Side-chain replacements in a nanobody modelled against a Succinimonas STAS domain-containing protein

The target is a STAS domain-containing protein from Succinimonas.

Target sequence, possibly one domain of the protein: MDITITENDTHTLMAVSGRIDAITSPDLDAKFNEYHENARKKAAKLPVVLDLSQAEYISSAGLRSVLKMAKTCNAEKNRLLICGIQPLVYEVFRISGFVSILTIVNTREDALAML

Starting nanobody, numbered sequentially rather than by an antibody scheme: QVQLQESGGGLVQAGGSLRLSCAASGRGTKLERMGWYRQAPGKERELVATIDNDGSTKYADSVRGRFTIARDNAKNTVYLQMNSLNPEDTAVYYCNAVLKDIEWFIYEPYWGQGTQVTVSS

Structure prediction before any mutation:
């Protein structure tokens, strides 16, 4: 699993590739926490776009990590937008019942259109 | 599909006022959010104002106190009252609407074609 974080003037892009499972989700948690703490020091609350277009698999542990990210952003009154979810991965989100409380869009372009 | 039709743009002298309107039609008559963005020449599109279906509003710092956004849910129409205009407000103003698909719970943004606002000194 690879994680890339790109910051710009309007948002932070967090792109994830590969599998988000019980083995790799701790790395996702750590990467987001590191970013989040650095952003708090800057007092800059830019929206976060989580791009899952290259994430081919998610487990219940991976989904829990995404929900934790969403909870953290919400507590700071910061937006988390999730884009590019592949069809089979989307089914995991949908079956969980959590899609109704997440901000999910189809594409990165759609996420940027909502900033 | 949601279609957005803007109106009300034009040329106005500094200190003047304009009122923009945007009517939404098509799929999904209950939109989660409507709003206005603008793009000046050589700049990226920026938020101007948004209004949610519960009436909650958000304004860019540069327009706070001068612009007022309002929404008529019965007509699926959003308005932007622009007062005390200055030349820096010159831009193409785009209507934006966000539909949440109730079957898939996916947010879908839609844009109008834009209306030109030009503020002369």
């Amino acid at each position: 699993m690879d994680i890339t974080i790109t910051e710009n003037d309007t948002h932070t892009l967090m792109a994830v590739s590969g599998r988000i499972d019980a083995i790799t989700s701790p790395d996702l948690d750590a990467k987001f926490n590191e970013y989040h703490e650095n952003a708090r020091k800057k007092a800059a609350k830019l929206p976060v776009v989580l791009d899952l277009s290259q994430a081919e698999y998610i487990s219940s542990a991976g989904l829990r990590s995404v929900l934790k990210m969403a909870k953290t952003c919400n507590a700071e009154k910061n937006r988390l937008l999730i884009c590019g979810i592949q069809p089979l991965v989307y089914e995991v989100f949908r079956i969980s019942g959590f899609v109704s409380i997440l901000t999910i869009v189809n594409t990165r372009e759609d996420a940027l259109a909502m900033l | 599909q949601v279609q957005l039709q803007e109106s009300g743009g034009g040329l106005v002298q500094a200190g003047g006022s304009l009122r923009l309107s945007c009517a939404a039609s098509g799929r999904g008559t209950k939109l989660e959010r409507m709003g206005w963005y603008r793009q000046a020449p050589g700049k990226e599109r920026e938020l101007v104002a948004t209004i949610d279906n519960d009436g909650s509003t958000k304004y860019a710092d540069s327009v706070r106190g001068r612009f007022t956004i309002a929404r008529d849910n019965a007509k699926n129409t959003v308005y932007l009252q622009m007062n005390s205009l200055n030349p820096e407000d010159t831009a193409v103003y785009y209507c934006n609407a966000v539909l949440k698909d109730i079957e898939w719970f996916i947010y879908e943004p839609y844009w109008g074609q834009g209306t030109q606002v030009t503020v002369s000194s």

All structures, and all gains, losses and neutral effects in binding, are computed estimates rather than measurements.

With Ile106→Asn in the binder's CDR3, predicted binding moves far downward relative to the parent, the best design so far. The isoleucine rests against Ile104 and Val105 in a target strand, whereas the mutant cannot be placed reliably. A polar amide is probably a poor substitute for a hydrocarbon side chain against these nonpolar residues.

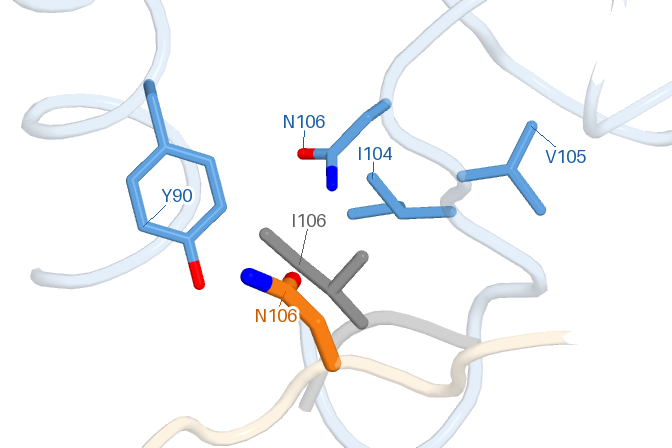
Ile106→Asn laid onto the parent's pose near target Tyr90, Ile104, Val105 and Asn106, with the old side chain gray, the new one orange and target residues blue. Each close-up shows one of several predicted models, with close polar atoms joined by dashes; the discussion ignores those that don't recur across predictions.

Checked in silico, Tyr107→Ile in CDR3 looks like a large downgrade. The tyrosine lies against target Thr103 and Met114, and its backbone hydrogen-bonds to that of target Ile104. The mutant has no dependable binding geometry, which suggests that this parent relies on the ring's packing to hold the loop in place.

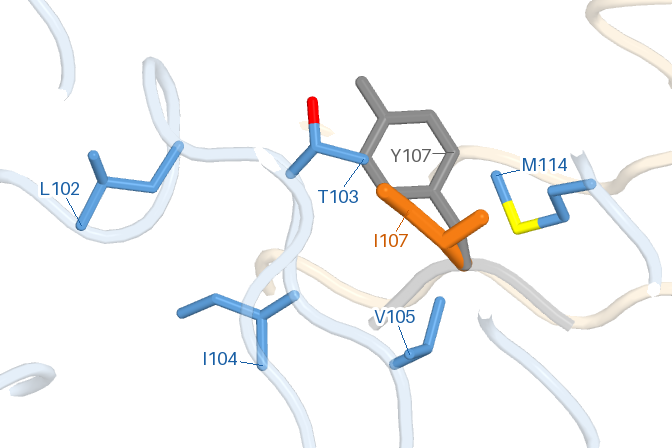
Tyr107→Ile laid onto the parent's pose beside target Thr103, Ile104, Val105 and Met114.

The modelled grip of the Trp104→Thr mutant on the target tightens. This CDR3 tryptophan leans on target Tyr90 and Arg94 and hydrogen-bonds to Tyr90 through its backbone. Threonine keeps the bond and gives up the packing. The bulky ring thus appears dispensable, although the contacts do not explain why removing it helps. This mutant becomes the parent.

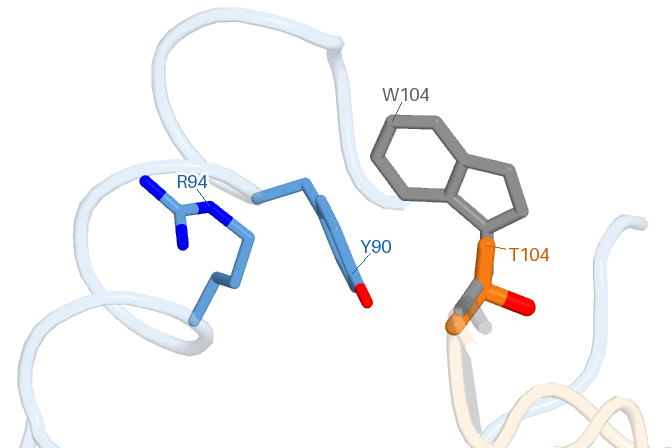
Trp104→Thr with target Tyr90 and Arg94.

After Arg33→Tyr + Phe105→Trp + Tyr107→Val, computed binding falls sharply. In the parent, Arg33 of CDR1 hydrogen-bonds to the backbone of target Met114 and sits near the similarly charged target Arg79, while Phe105 of CDR3 covers target Val99 and Ser100. The mutant yields no trustworthy complex. Losing the binder's Tyr107 ring again is a plausible cause, but the replacements cannot be separated.

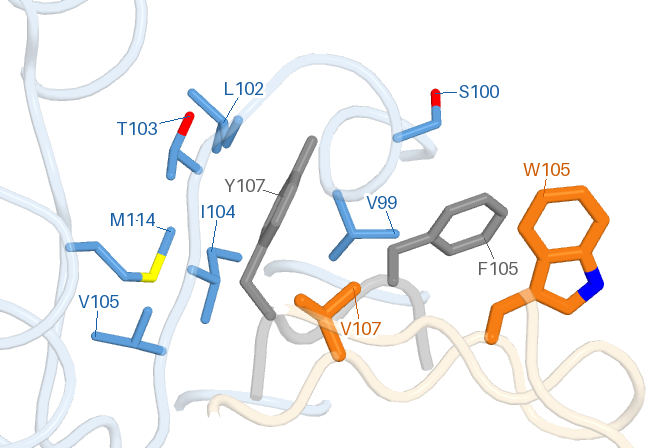
Tyr107→Val and Phe105→Trp laid onto the parent's pose near target Val99, Ser100, Thr103, Ile104 and Met114.

Pro109→Arg in CDR3 is a predicted downgrade. The proline sits against Asp110, Ala113 and Met114 of a target helix. Arginine forms a salt bridge with Asp110 and reaches target Glu109, but leaves Met114. Some contacts form elsewhere, while others lapse, including those of framework Tyr37 with target Leu115 and framework Trp111 with target Ala113. In this parent, the charge pair apparently does not make up for the rearrangement.

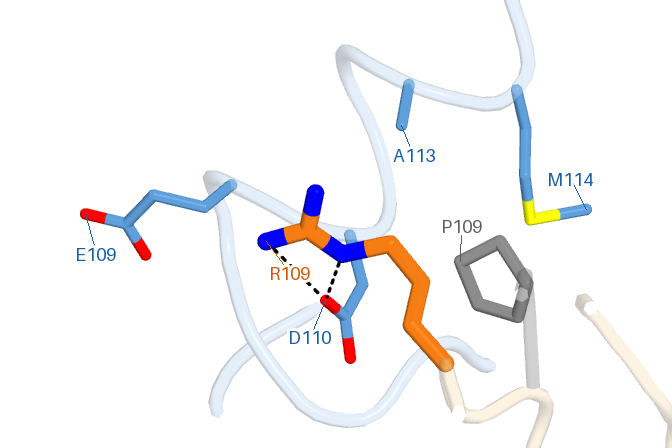
Pro109→Arg with target Glu109, Asp110, Ala113 and Met114.

The computed grip of the Glu103→Val mutant neither tightens nor loosens. Neither side chain at this CDR3 position touches the target consistently, so removing the charge probably has little to act on. The parent is retained.

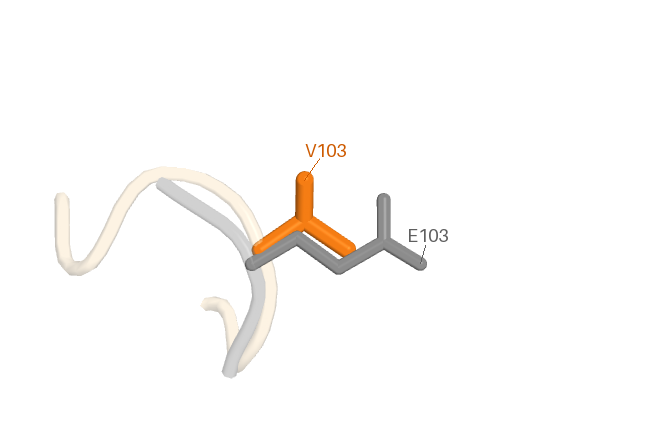
Glu103→Val, with no target residue close enough to be drawn.

Per the model, Val98→Phe + Tyr107→Ile + Pro109→Arg moves binding upward. In CDR3, Val98 touches only target Met114, whereas phenylalanine spreads across Asp110, Ala113 and Met114. The binder's Ile107 meets target Val105 and Met114, and its backbone now pairs with target Asn106 as well as Ile104, much as neighboring strands pair in a sheet. Binder Arg109 forms a salt bridge with target Asp110, and binder Glu108 gains a hydrogen bond to target Asn106.

The replacements at 107 and 109 were each unfavorable alone, so their effects depend on context. The new ring may support a loop arrangement that suits them, but its contribution is not isolated here. All three pass into the new parent.

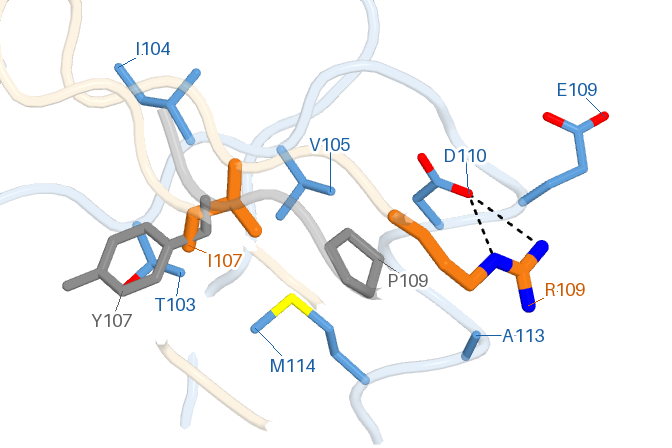
Tyr107→Ile and Pro109→Arg with target Thr103, Ile104, Val105, Asp110, Ala113 and Met114.

In silico, Ile107→Leu looks like a step down. Leucine preserves the backbone pairing and the contact with target Val105, but loses target Met114. The binder's Glu108 also loses its hydrogen bond, and its Arg109 leaves target Ala113. Since the two side chains are isomers, shape is the likely cause: isoleucine branches nearer the backbone and seems to fit this site better.

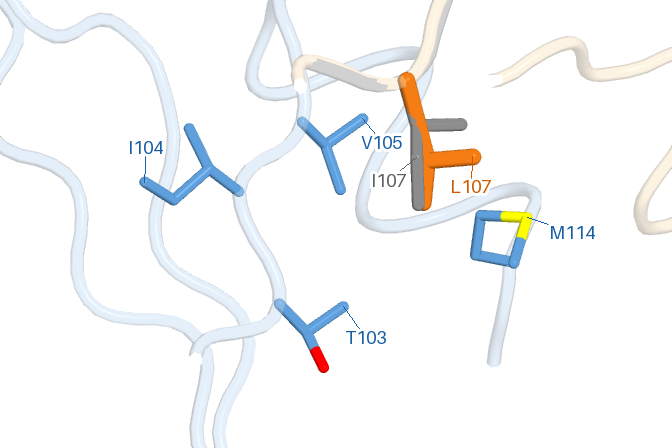
Ile107→Leu with target Thr103, Ile104, Val105 and Met114.

The Glu103→Val + Glu108→Tyr mutant is predicted to hold the target more tightly. Binder position 103 only grazes target Tyr90 with either residue. At binder position 108, tyrosine gives up glutamate's hydrogen bond to target Asn106 but still lies against that loop residue. The ring may cover it better, and shedding negative charge may help near target Glu109 and Asp110. The earlier neutral result for Glu103→Val points toward the tyrosine, but came from a different parent. Both replacements are carried forward.

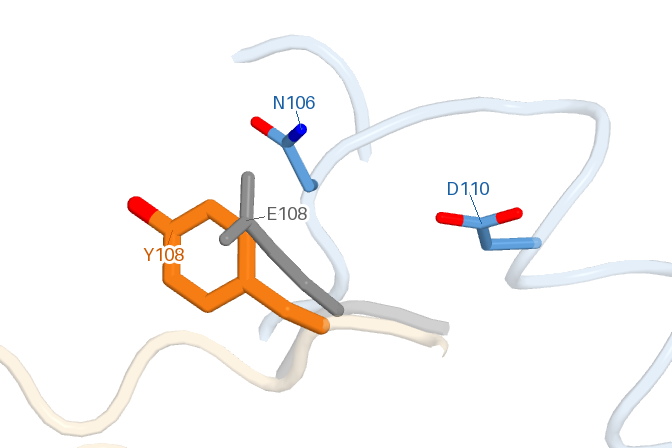
Glu108→Tyr with target Asn106 and Asp110.

With Asp52→Glu in CDR2, modelled binding moves neither up nor down. The replacement lengthens the side chain and keeps its charge, and neither residue makes a lasting contact with the target. It is not adopted.

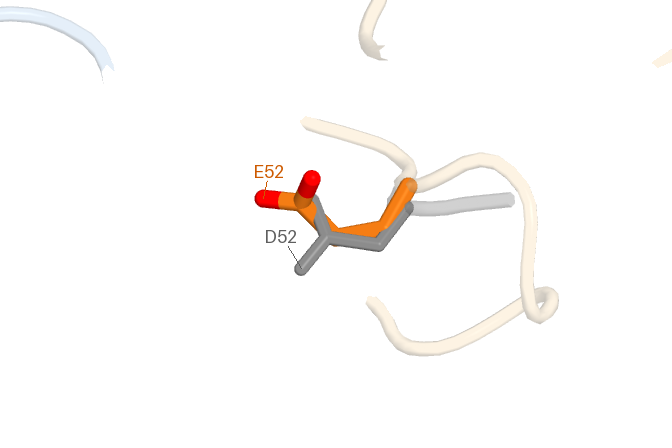
Asp52→Glu, with no target residue near enough to be shown.

Evaluated computationally, Thr104→Trp + Ile107→Trp looks like a downgrade. The binder's Trp104 regains its packing against target Tyr90 and Arg94, and its Trp107 keeps the backbone pairing and the contacts with target Val105 and Met114. The contacts therefore do not account for the loss. It agrees with the earlier preference for threonine at 104, although either ring could be responsible.

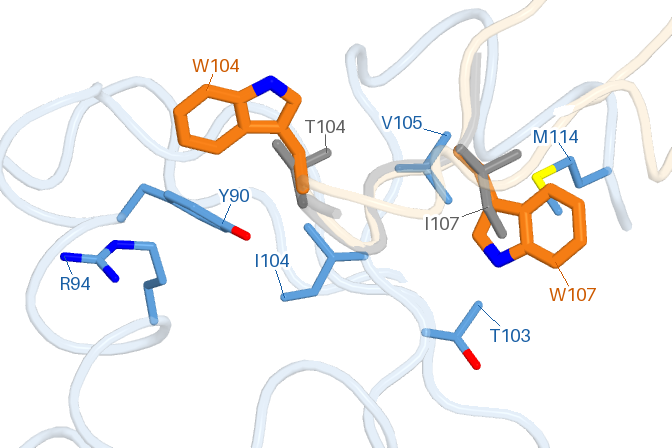
Ile107→Trp and Thr104→Trp with target Tyr90, Arg94, Ile104, Val105 and Met114.

The predicted grip of the Thr29→Val + Lys30→Arg mutant is about the same as the parent's. Both CDR1 positions lack persistent target contacts before and after, which probably explains why these modest replacements have so little effect. Neither is kept.

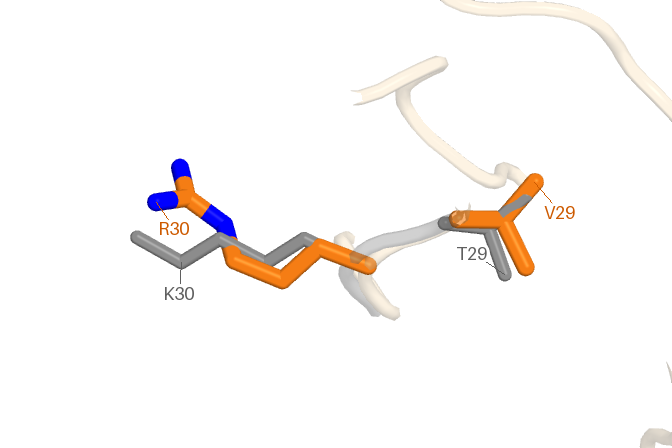
Thr29→Val and Lys30→Arg, with no target residue within drawing range.

After Ile106→Gly + Ile107→Ser + Tyr108→Ser, computed binding drops steeply. The binder's Ile106 rests against target Tyr90 and Asn106, whereas glycine only brushes target Ile104 and Asn106. Binder Ser107 keeps the backbone pairing and target Val105 but loses Met114, and binder Ser108 trades ring packing for a hydrogen bond to target Asn106. Hydrogen bonds appear insufficient once this stretch loses its nonpolar bulk, and glycine may also make the loop more flexible. The share of each replacement is unknown.

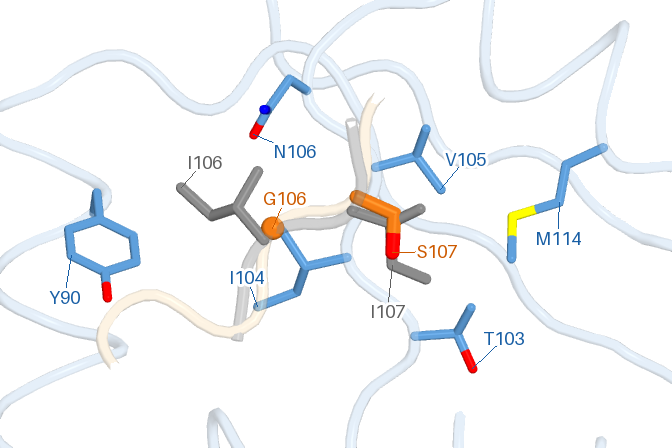
Ile107→Ser and Ile106→Gly with target Tyr90, Ile104, Val105, Asn106 and Met114.

Phe98→Thr looks like a major downgrade in silico. The phenylalanine spans Asp110, Ala113 and Met114 on the target helix, while the small, polar threonine makes no sustained contact. The binder's Arg109 also loses a salt bridge with target Glu109. This single replacement suggests that the ring's coverage of the helix is central to the present interface.

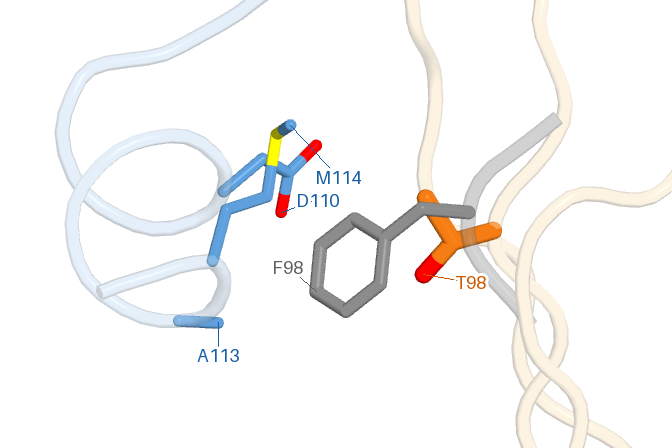
Phe98→Thr with target Asp110, Ala113 and Met114.

For Val103→Thr + Ile107→Arg, the modelled hold on the target is essentially unchanged. Binder position 103 loses only a marginal contact with target Tyr90. Binder Arg107 preserves the backbone pairing, lies against target Val105 and Met114, and also reaches target Thr103. Its long aliphatic stem can probably stand in for isoleucine, so this position need not be strictly nonpolar. The parent stays as it is.

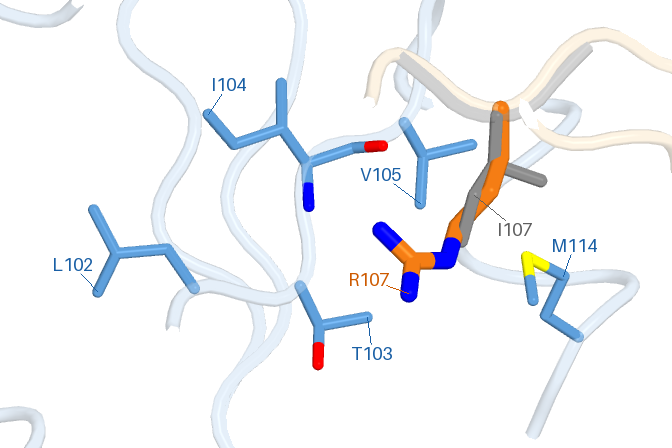
Ile107→Arg with target Thr103, Ile104, Val105 and Met114.

Per the model, Arg33→Leu in CDR1 raises binding. The arginine touches target Met114 and hydrogen-bonds to the backbone of Ala113 and Met114, but holds a positive charge close to target Arg79. Leucine keeps only the Met114 packing. Elsewhere, Lys58 of CDR2 gains a hydrogen bond to the backbone of target Leu115, and the binder's Arg109 loses its salt bridges with target Glu109 and Asp110. Relief of charge repulsion, with the nonpolar contact preserved, plausibly outweighs the lost bonds. The replacement is kept.

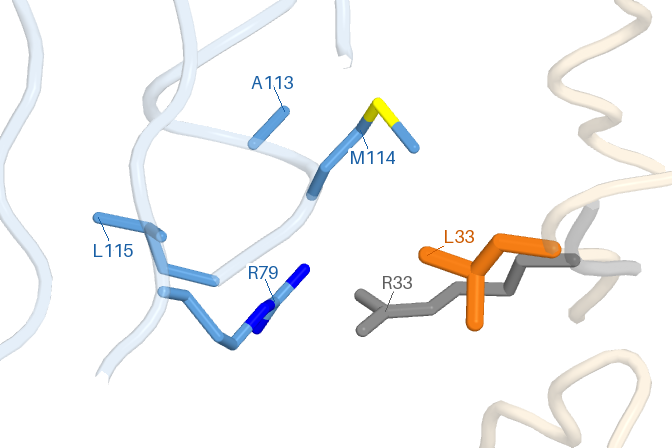
Arg33→Leu with target Arg79, Ala113, Met114 and Leu115.

This mutant is the best design overall, with a confidently modelled interface and far better predicted binding than the starting nanobody. It carries Arg33→Leu + Val98→Phe + Glu103→Val + Trp104→Thr + Tyr107→Ile + Glu108→Tyr + Pro109→Arg.

Final sequence: QVQLQESGGGLVQAGGSLRLSCAASGRGTKLELMGWYRQAPGKERELVATIDNDGSTKYADSVRGRFTIARDNAKNTVYLQMNSLNPEDTAVYYCNAFLKDIVTFIIYRYWGQGTQVTVSS

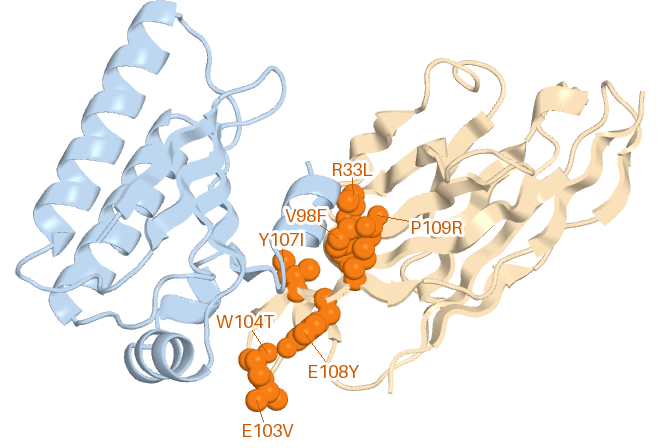
The whole final complex, with the target pale blue, the binder pale orange and the side chains that differ from the start as orange spheres.

For this target, the predictions favor a CDR3 that pairs its backbone with target Ile104 and Asn106 and surrounds that pairing with nonpolar packing. Target Met114 is the focus, contacted by binder positions 33, 98 and 107. The preferred residues are leucine at 33, uncharged near target Arg79, and phenylalanine at 98, covering the helix. At 107, the favored side chain reaches both target Val105 and Met114, as isoleucine does and arginine apparently can, although isoleucine is tolerated only alongside other replacements.

The modelled interface also favors isoleucine at binder position 106, threonine over tryptophan at 104 and, less certainly, tyrosine at 108. Binder Phe105 covers target Val99 and Ser100, and binder Lys58 bonds to target Leu115, but neither is tested alone. Binder Arg109 rests against target Asp110, with salt bridges that appear dispensable. The conservative replacements at binder positions 29, 30 and 52, and valine at 103 alone, have little computed effect. The predictions argue against a small polar residue at binder position 98, asparagine at 106, leucine at 107, stripping the bulk from 106 to 108, and positive charge beside target Arg79.